Engineer: The target is the SCAN box domain-containing protein from Denticeps clupeoides: MSLADEFIQSPSYELLSRCTKDNLLYIAENYAIDLTSEDKKLKESLFKAVEPYRQKFRRLSKTDRITYVEFAREKENLFDRWCTSEHVTSREQLRELVLLEEFKNCVPDAVATYLHDRQVTTLAQAAVCADQYALTHKSVFVPFSSSPSRCIRS

The starting design is a 92-residue minibinder: SREIIEAIKKYGGGLFAILPQEALTPPVTRAFIRIILLSIDSDFSQEQILEKMRRYLPRDAYREFMRRYDSLSPEQQEEAFRQYQRFIRRLQ

This is the structural model for those sequences.
């Protein structure tokens, strides 16, 4: 159980005093802190924290500075943080998260960016939106060369 | 009082510990987390932090906080603020 999870379960000043910025951002997501125009900088910080966990998870590679055990633990931690930030609490929600992420990794960057901008949340929605993009943006279509390279990366 | 001062010294969040542990209800806790995160991105003065307390804390919690805060000497109030600032700097 992480420090942040302990705080959410049983709030205390002792736990609060030990929290890192990442712990606090995780707690803030769980409290559904509503951002206002006055809180614009907080909203940007929360967005950066959620997006960095996804990006950090996907970009984390084994280096000589860490062991395989440490690498696995950090990969797992980043994955758990990402799932929490997406409010994943069930097998079905996890399935949707993973399928949607894999879909985005298998499409051309222009399509993936379009899907991100549209804030799609399901695979079905993503597929429909991607088809609509393809119909309205008749650029050179090279599905094999674009898709496989994205699917292999970790 | 003495209990308030001991809590401030013991906990890195200093200023928030003016309210007792049992006051950490979900609305109070949410307000504190919001104020801390806003403080990370801005250098708020003591007066600005107290205004954030007024804005975000539930009314009853704010009144109790201010009652306790006002019972402290100016030196003790400043020390609570310094403890809070130290806590915020650690988070930056």

What does the site look like?

Analyst: It is mostly helical, with target Phe7, Tyr13, Leu16, Leu24, Leu25, Ile27, Ala28, Tyr31 and Ile33 offering nonpolar surface. The binder meets it mainly through helix 2, the preceding loop and helix 5. All structures and outcomes here are computed predictions, and real binding may differ.

Engineer: The first step is T29V/S42A. Binder Thr29, in helix 2, rests against target Phe7 and Tyr31, while loop residue Ser42 has no steady contact. Does this strengthen the binder's hold?

Analyst: Yes, predicted binding strengthens, and this becomes the parent sequence. Val29 keeps both contacts and adds target Pro11, though binder Ile33 loses Tyr31. Ala42 makes no lasting contact. Replacing a hydroxyl with a methyl plausibly suits this nonpolar patch, but the two changes aren't separated.

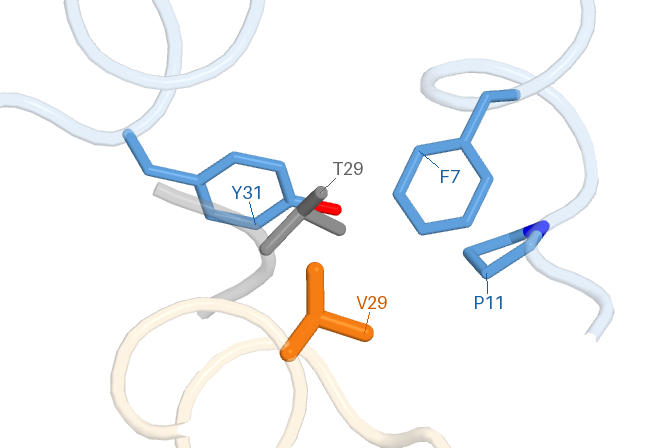
T29V, with the old side chain in gray, the new one in orange, and target Phe7, Pro11 and Tyr31 in blue. In every panel, a dashed line is a polar contact in that particular model; the text goes by what most predictions agree on, which may be fewer bonds.

Engineer: In F16Y/R90L, binder loop residue Phe16 starts with a backbone hydrogen bond to target Tyr13, and Arg90 in helix 5 bonds to the target's Ser17 backbone. Would you expect destabilisation?

Analyst: No, complex stability likely stays the same, so the parent stands. Tyr16 keeps the bond and packs against target Tyr13 and Leu16, while binder Leu90 and Ala17 lose their contacts. Gains and losses may cancel.

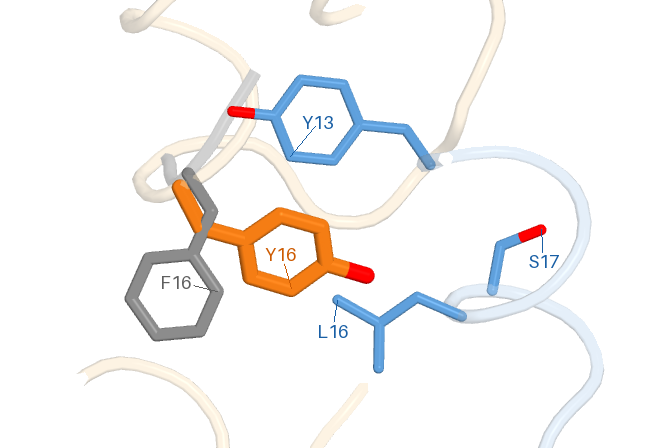
F16Y beside target Tyr13, Leu16 and Ser17.

Engineer: Binder Leu37, in helix 2, lies against target Leu25. What is the net effect of L37R?

Analyst: A net loss in predicted binding. Arg37 reaches target Leu25 and Leu35, and the pose shifts. A charged group is probably a poor match for these leucines, so Leu37 stays.

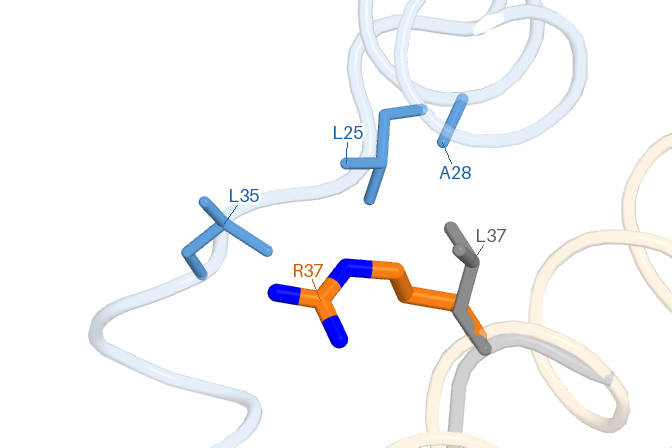
L37R with target Leu25, Ala28 and Leu35.

Engineer: Binder Tyr56, in helix 3, only grazes target Glu38 and Asp39. What does Y56F do to the interaction?

Analyst: Nothing notable; the modelled interaction holds, and the parent is kept. The pose moves and Phe56 has no steady contact, suggesting the hydroxyl contributes little in this parent.

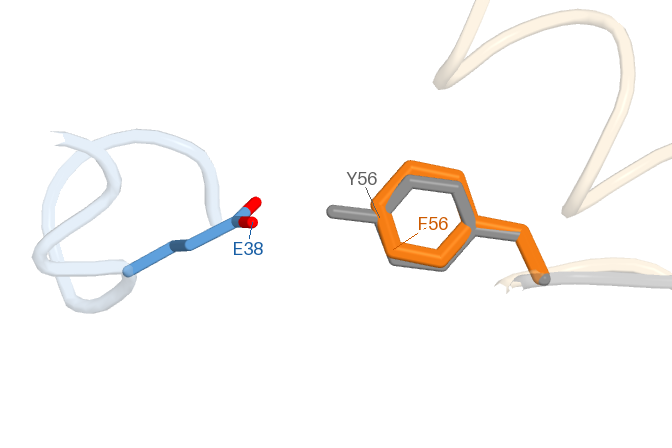
Y56F near target Glu38.

Engineer: Next is P20A/L24E/I33F. In the binder's loop, Pro20 brushes target Tyr13, and Leu24 covers Pro11, Ser12 and Tyr13. Binder Ile33, in helix 2, meets target Ile27, Ala28 and Ile33. Does the hold strengthen?

Analyst: No, predicted binding gets far weaker, and the variant is dropped. It has no reliable placement, so new contacts can't be read. Burying a charge at position 24, crowding position 33 or loosening the loop could each contribute.

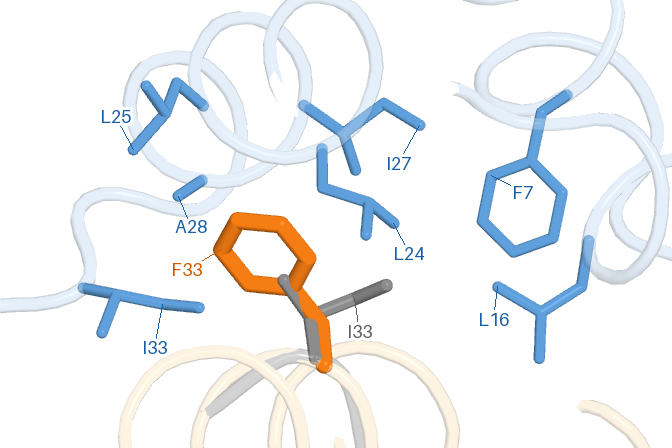
I33F laid onto the earlier pose, among target residues including Phe7, Ile27, Ala28 and Ile33.

Engineer: With P26Q/A42V, binder Pro26 in helix 2 starts at the fringe of target Tyr31, and Ala42 has no steady partner. Is the complex destabilised?

Analyst: No, its stability is likely unchanged, and the parent remains. Gln26 packs against target Tyr31, and Val42 against target Leu42 and Leu46. These added contacts, perhaps too peripheral, bring no evident benefit.

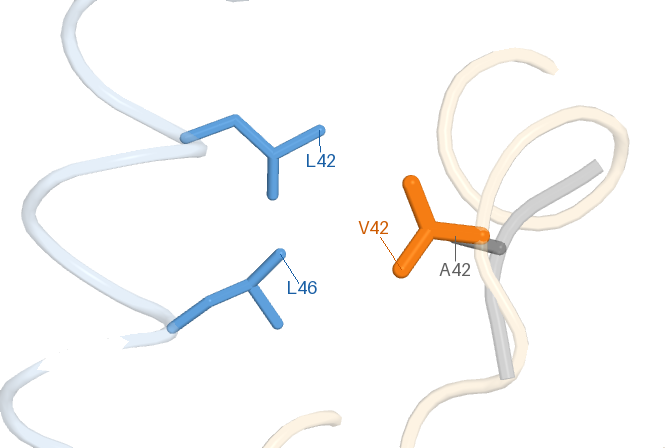
A42V with target Leu42 and Leu46.

Engineer: Consider L19Q/R34Q/D41E. Binder loop residue Leu19 has a backbone hydrogen bond with target Tyr13. In helix 2, Arg34 touches target Ile33, bonds to the Asp34 backbone and pairs with Asp39, while Asp41 has no steady contact. What is the net effect?

Analyst: No net effect is predicted, so none is kept. Gln19 preserves the backbone bond, Gln34 retains only the packing, and Glu41 forms a salt bridge with target Lys21. One ion pair may offset the loss of another.

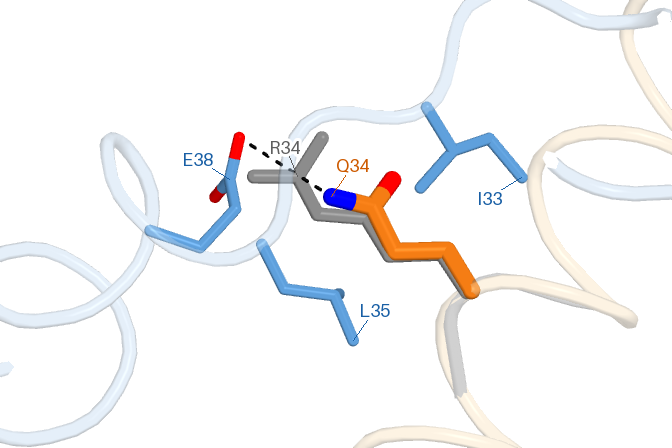
R34Q with target Ile33, Leu35 and Glu38.

Engineer: Binder Ile36, in helix 2, sits against target Leu16, and Arg90 bonds to the target's Ser17 backbone. What does I36T/R90F do?

Analyst: It loosens the modelled interaction and is discarded. Thr36 leaves target Leu16 and only skims Leu24, while Phe90 finds no steady partner. The earlier variant with Leu90 held up, so I suspect the smaller, more polar Thr36, though it isn't isolated.

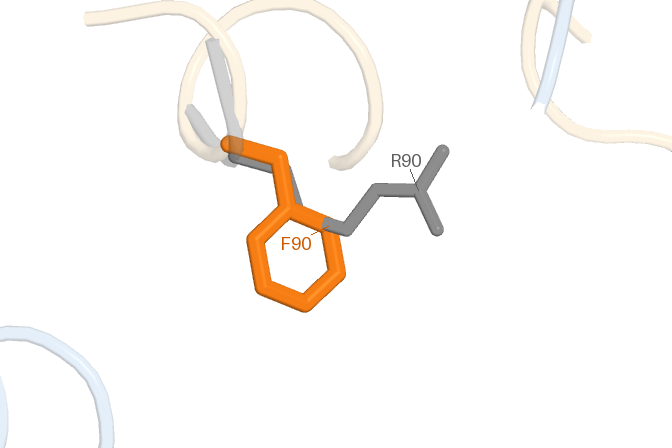
R90F, with no target residue close enough to be drawn.

Engineer: Now Y11H/I33L. Binder Tyr11, in helix 1, lies against target Tyr13 and Glu14, and binder Ile33 against target Ile27, Ala28 and Ile33. Does binding strengthen?

Analyst: No, predicted binding stays roughly where it was, as does the parent. His11 keeps both contacts. Leu33 trades target Ala28 for Tyr31, and binder Arg34 loses its packing on target Ile33. Similar shape and chemistry seem to be tolerated at both positions.

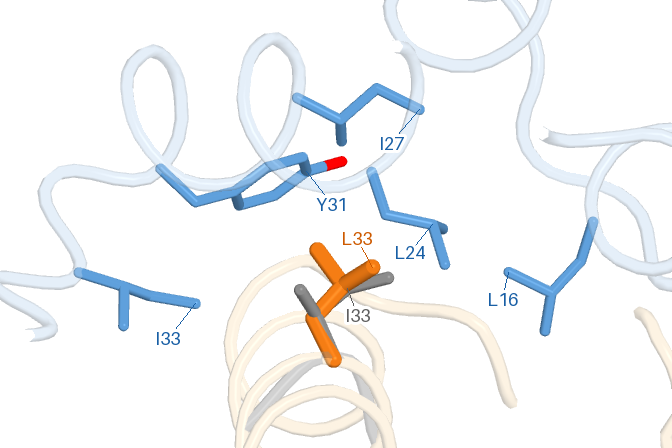
I33L among target Leu16, Leu24, Ile27, Tyr31 and Ile33.

Engineer: Would R90N alone, replacing the binder arginine that bonds to the target's Ser17 backbone, destabilise the complex?

Analyst: No, stability likely stays the same, and Arg90 is retained. Asn90 makes no steady contact, which suggests that hydrogen bond is dispensable.

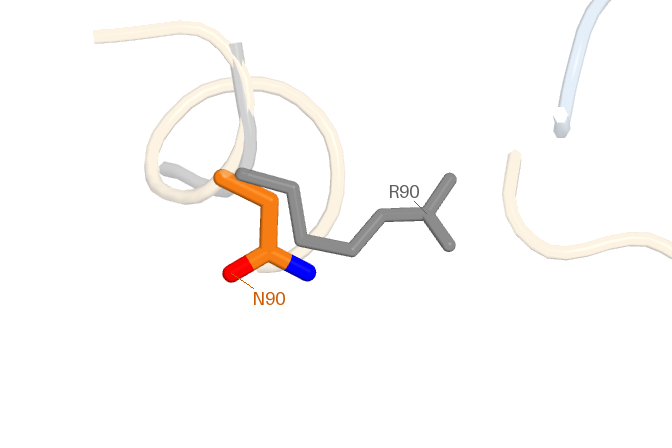
R90N, with no target residue near enough to show.

Engineer: Binder loop residue Ala17 touches target Tyr13, and binder Asp41 has no regular partner. What is the net effect of A17F/D41S?

Analyst: None is predicted, so the parent continues. Phe17 also lies against target Tyr13, and Ser41 picks up target Leu42. The larger ring finds no additional partner, which may explain why it adds little.

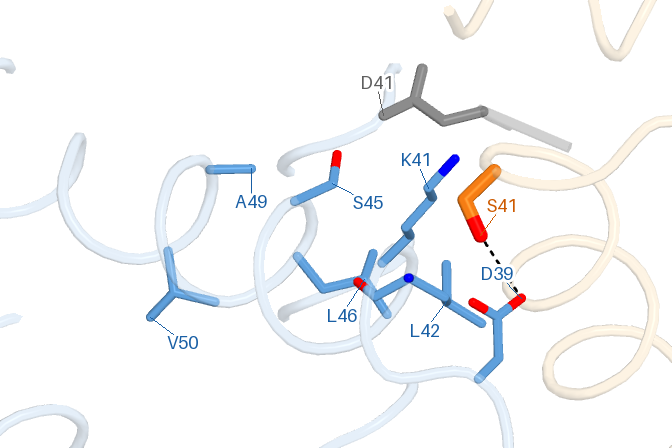
D41S near target residues including Asp39, Lys41, Leu42 and Leu46.

Engineer: V29F/I33H/L38I all fall in helix 2. Val29 contacts target Phe7, Pro11 and Tyr31; binder Ile33 contacts target Ile27, Ala28 and Ile33; Leu38 contacts target Asp39. What happens to the interaction?

Analyst: It loosens greatly in the prediction, leaving no trustworthy pose, and the variant is set aside. Two rings on adjacent helical turns, one of them polar, may not fit the nonpolar surface, but no single change can be blamed.

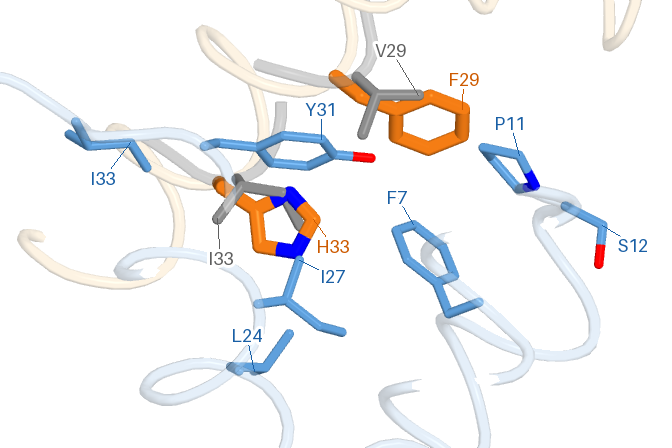
I33H and V29F with target residues including Phe7, Pro11, Ile27, Tyr31 and Ile33.

Engineer: Binder Gly13, in the loop after helix 1, has no steady contact. Does G13L strengthen the hold?

Analyst: Yes, it strengthens predicted binding and joins the parent sequence. Leu13 packs against target Tyr13, Leu16 and Ser17. The pose shifts, and binder Ala17 and Phe87 lose their packing on target Tyr13 and Ser17, respectively. The leucine probably buries nonpolar surface that glycine cannot reach.

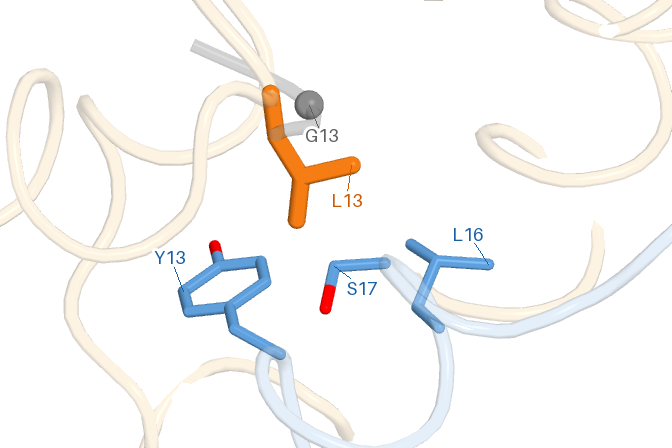
G13L with target Tyr13, Leu16 and Ser17.

Engineer: Then F16L/A17V/R34K. Binder Phe16 has its backbone bond with target Tyr13, Ala17 now only brushes that tyrosine, and Arg34 leans on target Ile33. Would you expect destabilisation?

Analyst: No, the complex is likely stabilised, and all three changes carry forward. With another shift in pose, binder Leu16 keeps the bond, Val17 packs against target Tyr13, and Lys34 adds a hydrogen bond to the target's Asp34 backbone while still touching Ile33. Either new contact might help; the credit can't be divided.

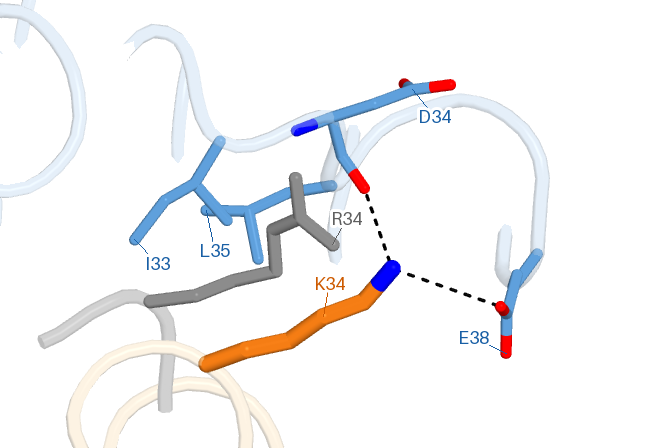
R34K with target Ile33, Asp34, Leu35 and Glu38.

Engineer: Binder Leu13 lies against target Tyr13, Leu16 and Ser17. What is the net effect of L13I?

Analyst: No net effect on predicted binding, so Leu13 stays. Ile13 touches the same residues, suggesting that nonpolar bulk matters more here than branching.

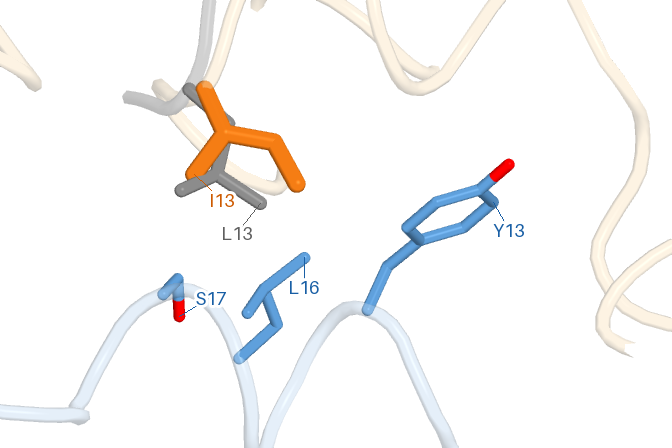
L13I against target Tyr13, Leu16 and Ser17.

Engineer: Take P26S/I33T/L37F. Binder Pro26 grazes target Tyr31, binder Ile33 meets target Ile27, Ala28 and Ile33, and Leu37 now spans target Leu24, Leu25 and Leu35. What does this do?

Analyst: It sharply loosens the modelled interaction and isn't adopted. Ser26 stays marginal, Thr33 loses target Ile27, and Phe37 keeps the same leucines. The pose shifts, and binder Ile36 comes off target Leu16. A polar residue at 33 and extra bulk at 37 may together unseat the helix.

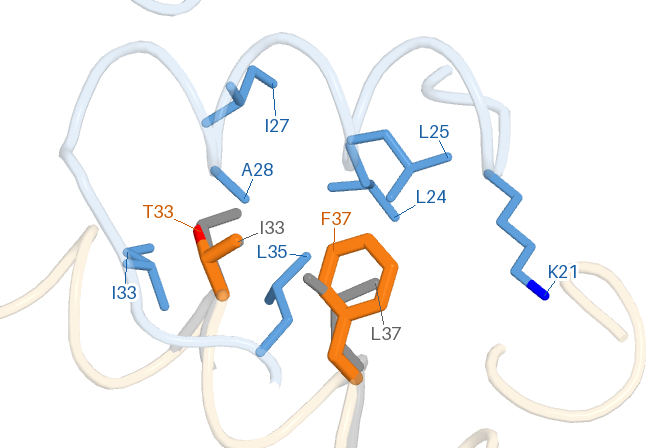
L37F and I33T among target residues including Leu24, Leu25, Ile27, Ala28, Ile33 and Leu35.

Engineer: In V29K/L38V/L91Y, binder Val29 starts against target Phe7, Pro11 and Tyr31, Leu38 just reaches target Leu42, and Leu91 in helix 5 rests on target Thr20 and Leu24. Does the hold strengthen?

Analyst: No, predicted binding gets far weaker, so the parent is unchanged. Lys29 keeps the packing and hydrogen-bonds to target Tyr31 and the Ile8 backbone. Val38 touches target Asp39. Tyr91 adds target Lys21 and a bond to the Cys19 backbone, while binder Ile40 loses Lys21. These mostly added contacts don't explain the drop, though burying lysine's charge could be costly.

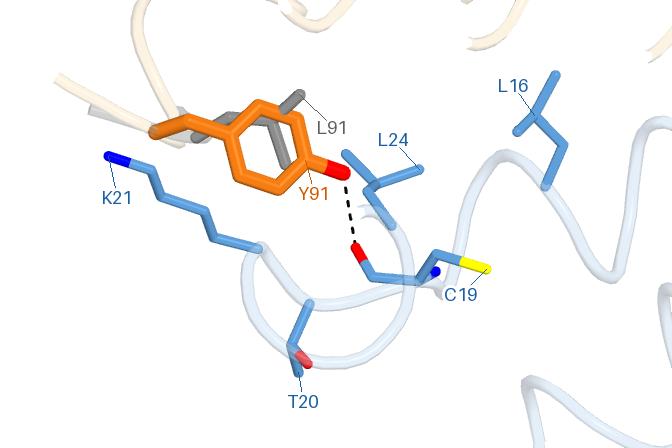
L91Y with target Leu16, Cys19, Thr20, Lys21 and Leu24.

Engineer: Which design is best overall?

Analyst: The one carrying G13L/F16L/A17V/T29V/R34K/S42A, which has a confidently modelled interface and is predicted to bind far better than the start: SREIIEAIKKYGLGLLVILPQEALTPPVVRAFIKIILLSIDADFSQEQILEKMRRYLPRDAYREFMRRYDSLSPEQQEEAFRQYQRFIRRLQ

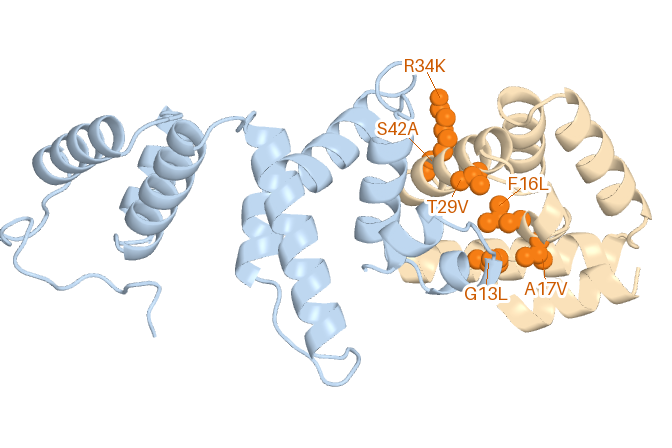
The final complex, with the target pale blue, the binder pale orange and side chains that differ from the start as orange spheres.

Engineer: What does this target want from a binder?

Analyst: The predictions favor an aliphatic face on binder helix 2: valine at 29 against target Phe7, Pro11 and Tyr31; isoleucine or leucine at 33 by target Ile27 and Ile33; isoleucine at 36 on target Leu16; and leucine at 37 on target Leu24, Leu25 and Leu35. They also favor a loop wrapped around target Tyr13, with leucine or isoleucine at binder position 13, packing from Val17 and Leu24, and backbone hydrogen bonds at 16 and 19.

Polar contacts look more negotiable. The best design bonds Lys34 to target Asp34, and Arg55 and Tyr56 to target Glu38, but earlier parents tolerate substitutions at 34, 56 and 90. The predictions argue against arginine at 37 and, less certainly because the changes come in groups, against polar or aromatic residues on that aliphatic face or a charge at binder position 24. Extra contacts at the edges alone bring no predicted gain.